The target is a Roadblock/LAMTOR2 domain-containing protein from Gemmatimonadota.

Target sequence: MTDPTVAEAWVAAPLRRLKEDARLISGVLLYPTGRAVGQFGFSNAADVMSICALTSAINASSRELGRQLDGKPFYELHHAGADRQVFMARATSGGQEFLFVGVFDRESSLGVVEIYFAEFQKALEKLRPEKQVPVPGPSGDFEGELNRSLDALFGPIGKR

Starting minibinder sequence: SEDEFLDELVEETIDFVRGVLRADPNISDADLGAQVAGFIYFLKLENPERGVFTPRWLQRLAKKVSRRVKAILAAQ

Co-folded model of the target and the binder:
Amino acid sequence: MTDPTVAEAWVAAPLRRLKEDARLISGVLLYPTGRAVGQFGFSNAADVMSICALTSAINASSRELGRQLDGKPFYELHHAGADRQVFMARATSGGQEFLFVGVFDRESSLGVVEIYFAEFQKALEKLRPEKQVPVPGPSGDFEGELNRSLDALFGPIGKR
Amino acid sequence: SEDEFLDELVEETIDFVRGVLRADPNISDADLGAQVAGFIYFLKLENPERGVFTPRWLQRLAKKVSRRVKAILAAQ
């Protein structure tokens, strides 16, 4: 059993629960831009980054396809391969949109995955952190913004 | 050495930044900073045997990356 690796602590427990209950082999929660928020089942960052980029692109294309074919974006996709299946869906928390991609095999099913993803979505909504209004660094200061984000992920990294 | 590893990760991080800017040329400093920080966090995960991701080492990495990103943004 592998605990999820997360860039934001608040998603760790919901991701672990989803993994265990839906019997997912691997999964990634990401921002629509392709930035990973948490993952499980992957052993290196390059694979996670590739999956995030692909999922972001697939999501954008799928939403447009839905608009053209059905008048509304598609927010969920399922691909059934020979041995493994892929589930992609939107999640939200506190007005922030996320994407999830998960992989499962015959130890699970789309129906089971959908049930527990719905519970995952509910858990994310309940755990909505107070919207963190960033304490602004100086305007136009990439270094200040980077350091603030590093502090959030790693803890303070060099304050006197 | 820790200095050689630092320089390797700076280059990997800059390659990531160039990709982000290609996909979103108008990204804000806040969003770009968040994405770079997330990438560095996943670099730590990729290198679990390295004990170098201390606050001081991360400060050095962030400074070098920031200089390079500033130069990239100025050239756009």

All structures here are models, and every effect on binding is a computed estimate that has not been tested by experiment.

Problem: Is predicted binding to the target diminished in the A37V/L58V variant?

Solution: Yes, diminished. In the starting binder, A37 on helix 2 rests against target S149 and L150, and L58 on helix 3 against target F154 and I157. The variant cannot be placed reliably on the target. Valine may crowd the first site or fall short of the second, and it suits helices less well than either original residue, but we cannot separate the two changes. The starting sequence remains our working design.

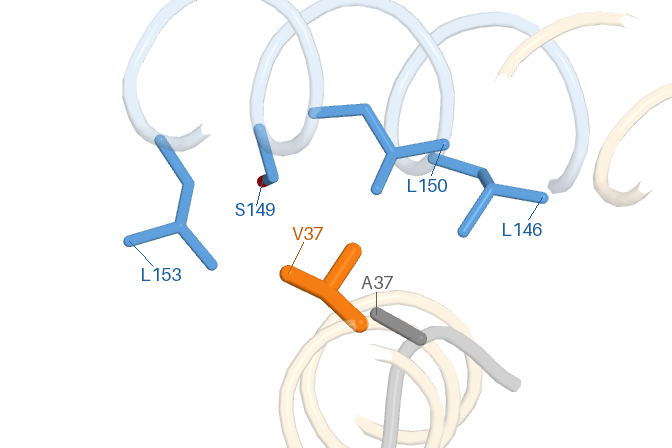
A37V near target L146, S149, L150 and L153, with the old side chain gray, the new one orange and target residues blue. The close-ups each come from a single predicted structure, whose polar contacts are dashed; a bond that most other predictions lack is treated as absent in the text.

Problem: How does modelled binding shift, if at all, with V69M?

Solution: It shifts downward. V69, on binder helix 3, lies against the ring of target F142, and with methionine there the model finds no dependable arrangement. Both residues are hydrophobic, so the difference is probably shape, with compact valine fitting better than a long, flexible chain. We keep V69.

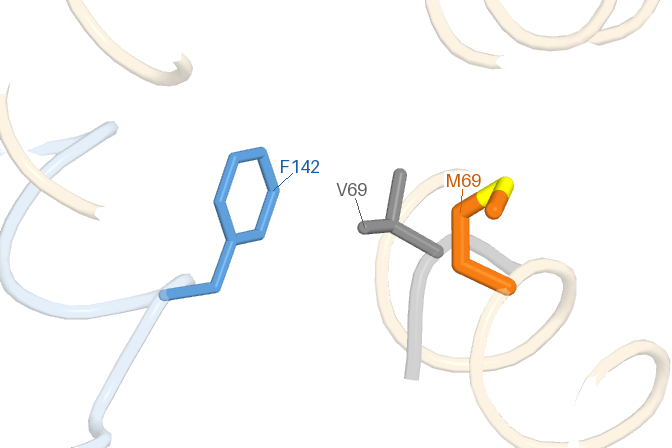
V69M beside target F142, with the variant laid onto the earlier design's pose.

Problem: Does A30Y reduce the binder's predicted affinity for the target?

Solution: No, affinity seems steady. At this position on binder helix 2, tyrosine leans on target E145 just as alanine does. Elsewhere, binder D29 loses touch with target G140, and binder Y41 with target V6. There appears to be room for a large side chain, but the ring finds no new partner, and we leave the working design alone.

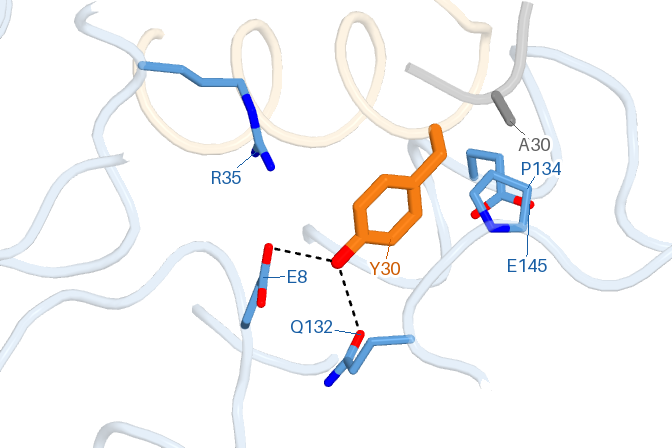
A30Y with target E8, R35, Q132, P134 and E145.

Problem: Is computed binding diminished in the G19I/A34N variant?

Solution: No, it is enhanced. On binder helix 2, A34 only grazes target R35 and S149, whereas the amide of N34 forms a hydrogen bond to S149. Position 19, on helix 1, has no lasting target contact before or after, though replacing glycine may steady that helix. Binder Q35 also gains contact with target T33, while binder Y41 leaves target V6. Either change could contribute, and both enter the working design.

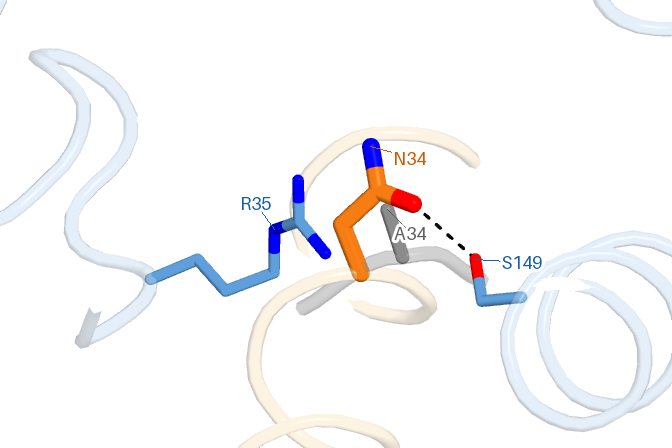
A34N with target R35 and S149.

Problem: Which way, if any, does predicted binding move with I19G/A30E/N34A?

Solution: It moves downward, and no trustworthy pose emerges. This step undoes both changes just adopted, removing the amide that bonds to target S149. It also puts a glutamate at binder position 30, next to target E145, where like charges could repel. Any of these might be responsible, and we adopt none.

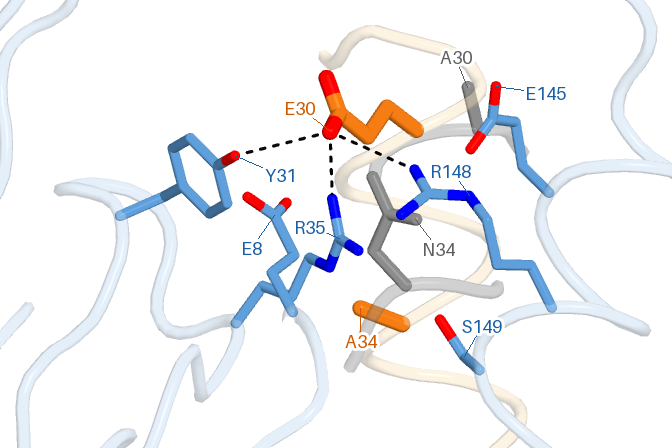
A30E and N34A with target E8, Y31, R35, E145, R148 and S149.

Problem: Does N34Q reduce the modelled affinity?

Solution: No, it seems about the same. Glutamine carries the same amide one carbon farther from binder helix 2. It loses the hydrogen bond to target S149 and only brushes T33, R35 and S149. Meanwhile binder Q35 comes away from target T33, and binder D29 gains a hydrogen bond to the backbone of target F142, which may compensate. The bond to S149 therefore looks dispensable in this variant, but with nothing gained overall, N34 stays.

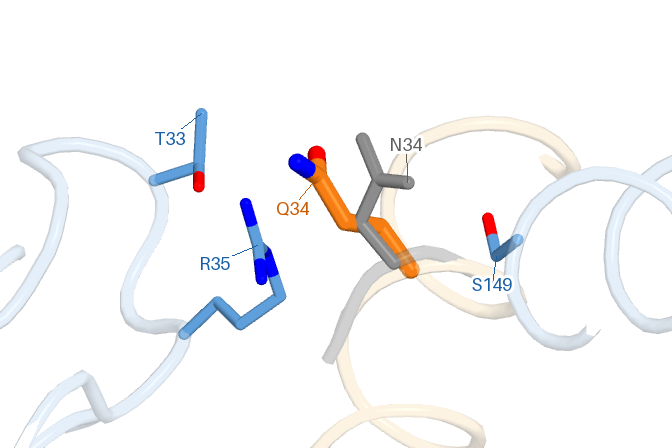
N34Q with target T33, R35 and S149.

Problem: Is binding expected to be diminished in the A23G/A30L/Q35L variant?

Solution: No, it is enhanced. On binder helix 2, L30 keeps alanine's contact with target E145 and also reaches V135. Q35 lies along target T33 and G34, hydrogen bonding to the T33 backbone; L35 gives up that bond and nestles against T33 and A53. On helix 1, G23 just skims target A60, where alanine has no steady contact. Binder F39 also now meets target L54. Added hydrophobic packing is a plausible explanation, though no single change can claim it. All three join the working design.

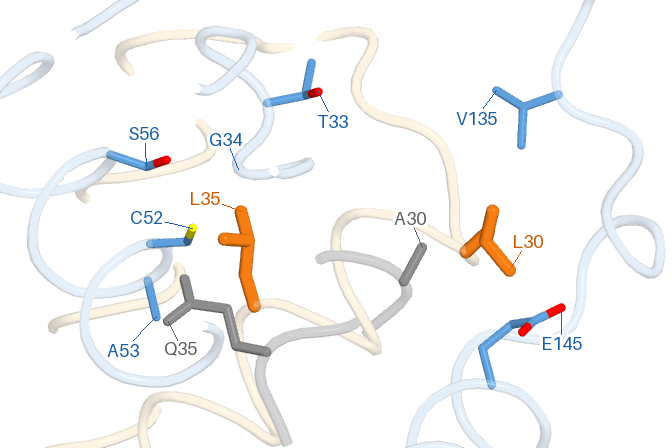
Q35L and A30L with target T33, G34, C52, A53, S56, V135 and E145.

Problem: How does predicted binding shift, if at all, with F42H?

Solution: It hardly shifts. In the working design, F42 on binder helix 2 sits against target L54, and histidine does the same. Although smaller and more polar, it is also a flat aromatic ring, which may be enough to cover the leucine. We retain F42.

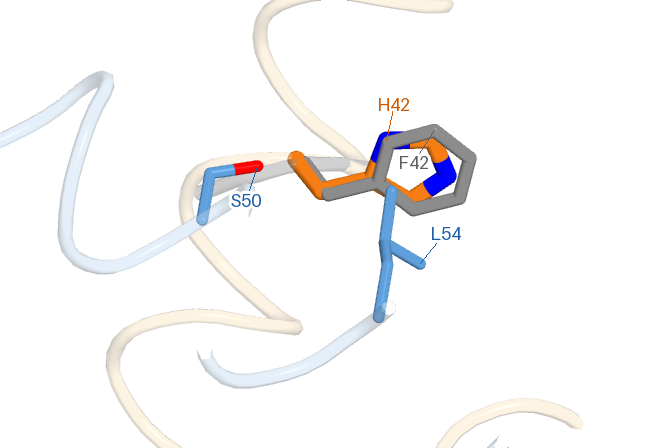
F42H with target S50 and L54.

Problem: Does L30I/A37F/A62W reduce the computed affinity?

Solution: Yes, it seems to fall sharply, and the model cannot settle on a pose. Beforehand, binder L30 touches target V135 and E145, binder A37 fits against target S149 and L150, and A62 on binder helix 3 lies at the fringe of target L146, N147 and L150. Two bulky rings aimed at the same target helix could well hold the proteins apart, though the isoleucine may also play a part. The working design stands.

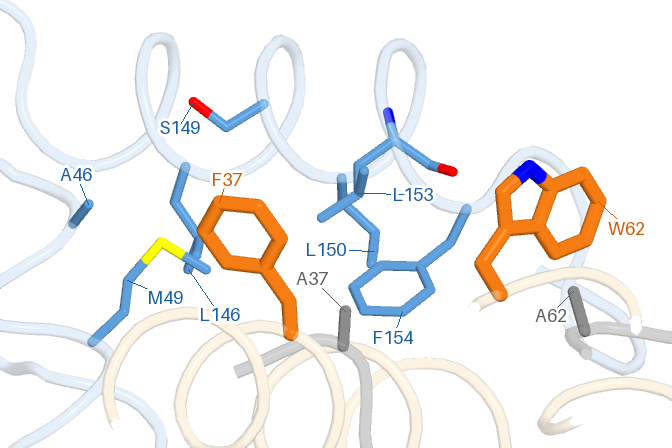
A37F and A62W with target A46, M49, L146, S149, L150, L153 and F154.

Problem: Is predicted binding diminished by N34A alone?

Solution: Yes, greatly diminished. Binder N34 now both presses on target M49 and hydrogen bonds to S149, while alanine scarcely reaches S56 and S149. Binder helix 1 is affected too: F16 loses target A53 and A57, and I19 loses A57, although binder V65 gains target F142. Since glutamine was tolerated earlier without that hydrogen bond, we might infer that a side chain of amide size helps seat the whole binder. We keep N34.

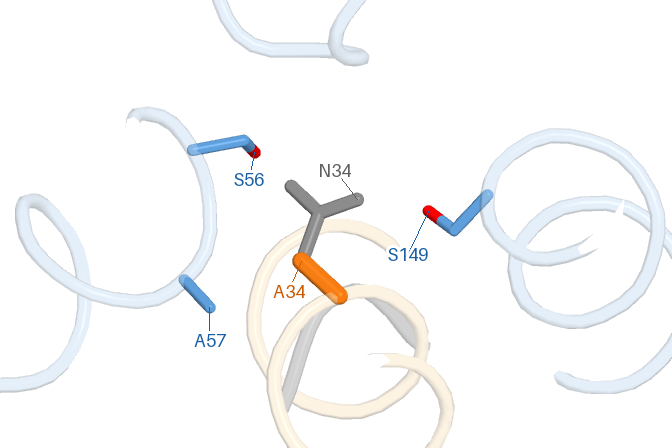
N34A with target S56, A57 and S149, with the old binder laid onto the new pose.

Problem: What happens to modelled binding, if anything, with L45K?

Solution: It shifts upward. L45, on binder helix 2, makes only glancing contact with target D47 and has nothing to offer a carboxylate. Lysine brings a positive charge on a long chain and forms a salt bridge with D47, the likely source of the gain. K45 goes into the working design.

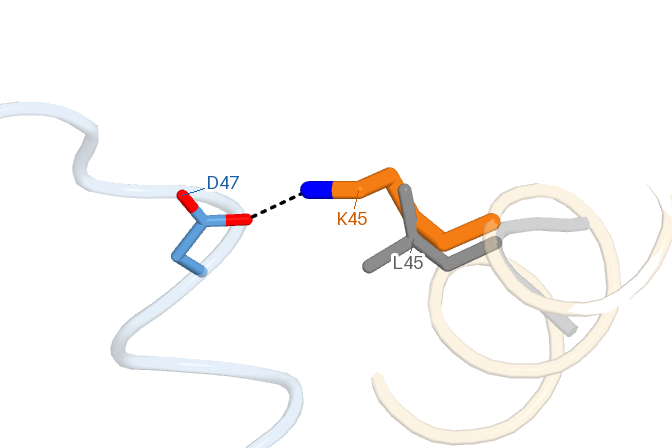
L45K with target D47.

Problem: Does F42Q reduce the binder's predicted affinity?

Solution: Yes, it seems to drop steeply. Glutamine on binder helix 2 still touches target L54, so the contacts alone do not explain the loss. Recall that histidine was tolerated here: a rigid, flat ring may cover L54 in a way that a flexible amide cannot. F42 remains.

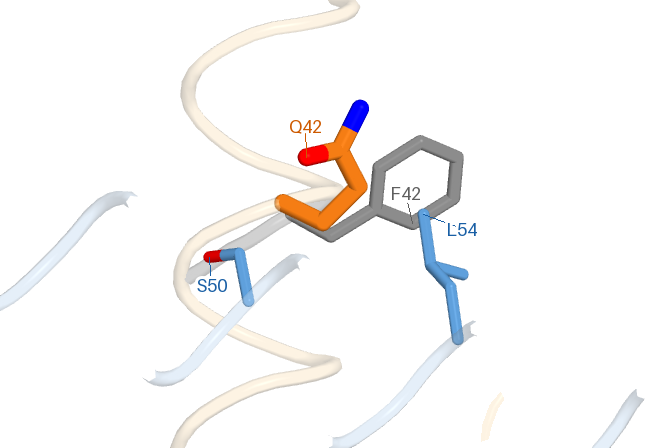
F42Q with target S50 and L54.

Problem: Is computed binding diminished in the F39M variant?

Solution: Yes, by a large margin. F39, one turn from F42 on binder helix 2, also packs against target L54, whereas methionine makes only faint contact with A53 and L54. Hydrophobicity alone appears insufficient, and the breadth of the ring probably fills this space better. We keep F39.

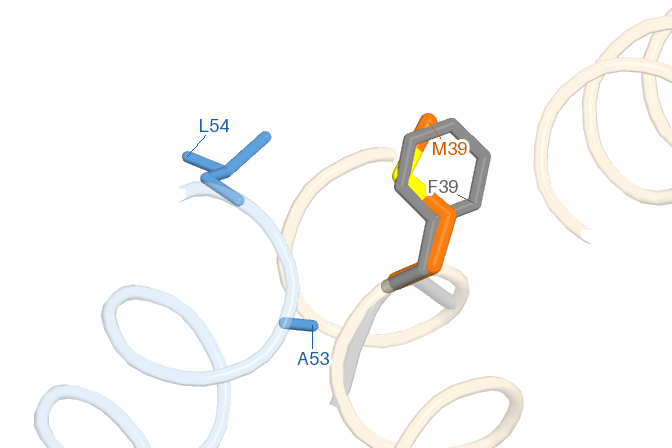
F39M with target A53 and L54.

Problem: How does predicted binding shift, if at all, with D31N/Y41E/K63F?

Solution: It shifts far downward, leaving no reliable pose. On binder helix 2, D31 hydrogen bonds to target T33, and Y41 hydrogen bonds to target N44 while lying against A46, L153 and F154. K63, on helix 3, is only just in reach of target E143. Trading the tyrosine ring for a charge among nonpolar residues looks costly, but the other changes remove charges that may matter as well. All three are set aside.

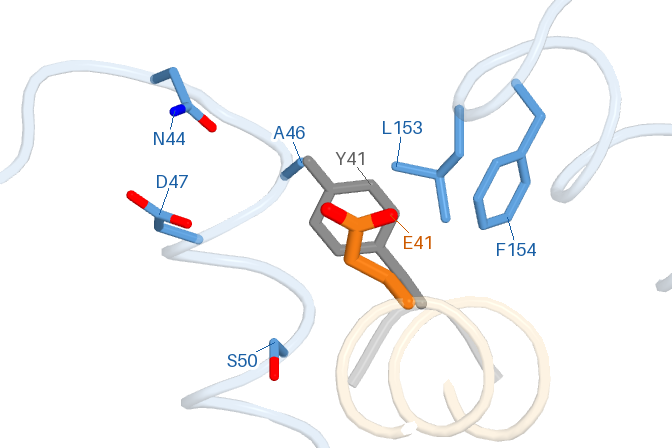
Y41E with target N44, A46, D47, S50, L153 and F154.

Problem: Does D24E reduce the modelled affinity?

Solution: No, affinity seems to increase. In the binder loop between helices 1 and 2, D24 hardly reaches target T33. Glutamate keeps the charge and adds a carbon, and it settles against both P32 and T33 in a target loop. Binder S28 also picks up target P136. Extra reach seems the likely benefit, and E24 is carried forward.

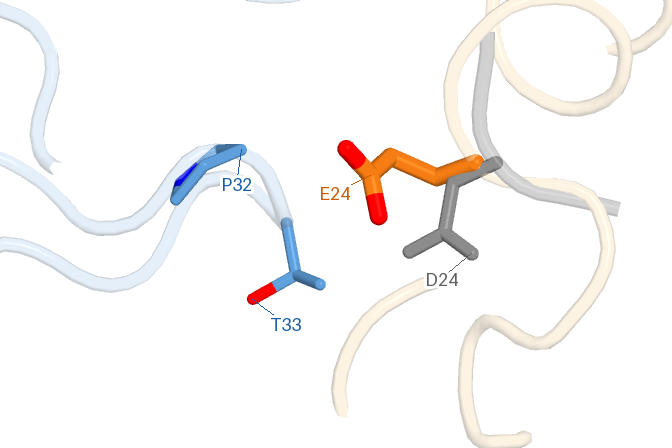
D24E with target P32 and T33.

Problem: Is predicted binding diminished in the D29N/L35H/A37K variant?

Solution: Yes, severely, and the binder has no convincing placement. All three positions are on binder helix 2: D29 rests on target D141 and F142, L35 on target T33, G34, A53 and S56, and A37 on target S149 and L150. Histidine makes a largely nonpolar contact more polar, and lysine brings length and charge where a methyl group fits. Those are plausible causes, but D29N cannot be cleared. We adopt none of them.

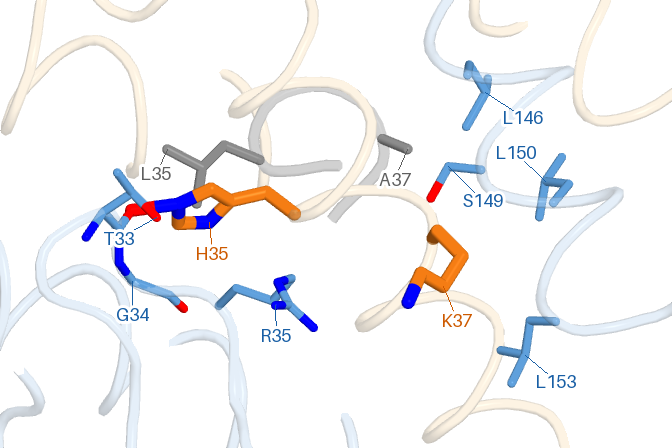
L35H and A37K with target T33, G34, R35, L146, S149, L150 and L153.

The best design overall carries G19I/A23G/D24E/A30L/A34N/Q35L/L45K. It is predicted to bind far better than the starting binder, and its interface is modelled with confidence.

Final sequence: SEDEFLDELVEETIDFVRIVLRGEPNISDLDLGNLVAGFIYFLKKENPERGVFTPRWLQRLAKKVSRRVKAILAAQ

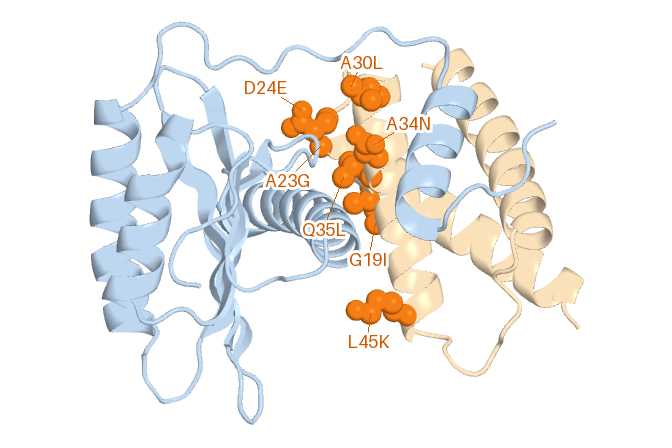
The whole final complex, with the target pale blue, the binder pale orange and side chains that differ from the start as orange spheres.

What, then, does this target want? The predictions favor a hydrophobic face against its F142, L146, L150, L153 and F154, supplied by binder L32, V36, A37, I40, Y41, L58 and V69. They favor compact valine over methionine at binder position 69. Alanine is the safest choice at 37, although its larger replacements were only tried alongside other changes. Target L54 appears to want rings: phenylalanine at binder position 39, and phenylalanine or histidine at 42. Binder F16 and I19 cover target A57, and leucines at 30 and 35 extend the packing, though none of these was tested alone.

Among the polar positions, the predictions favor an amide at binder position 34 near target S149, lysine at 45 opposite target D47, and glutamate at 24 to reach target P32 and T33. In the final model, binder D31 and K70 also form salt bridges with target R35 and E143, respectively. The predictions argue against shrinking position 34 to alanine or replacing the rings at 39 and 42 with flexible chains and, less certainly, against putting bulk or charge into the close-packed hydrophobic face.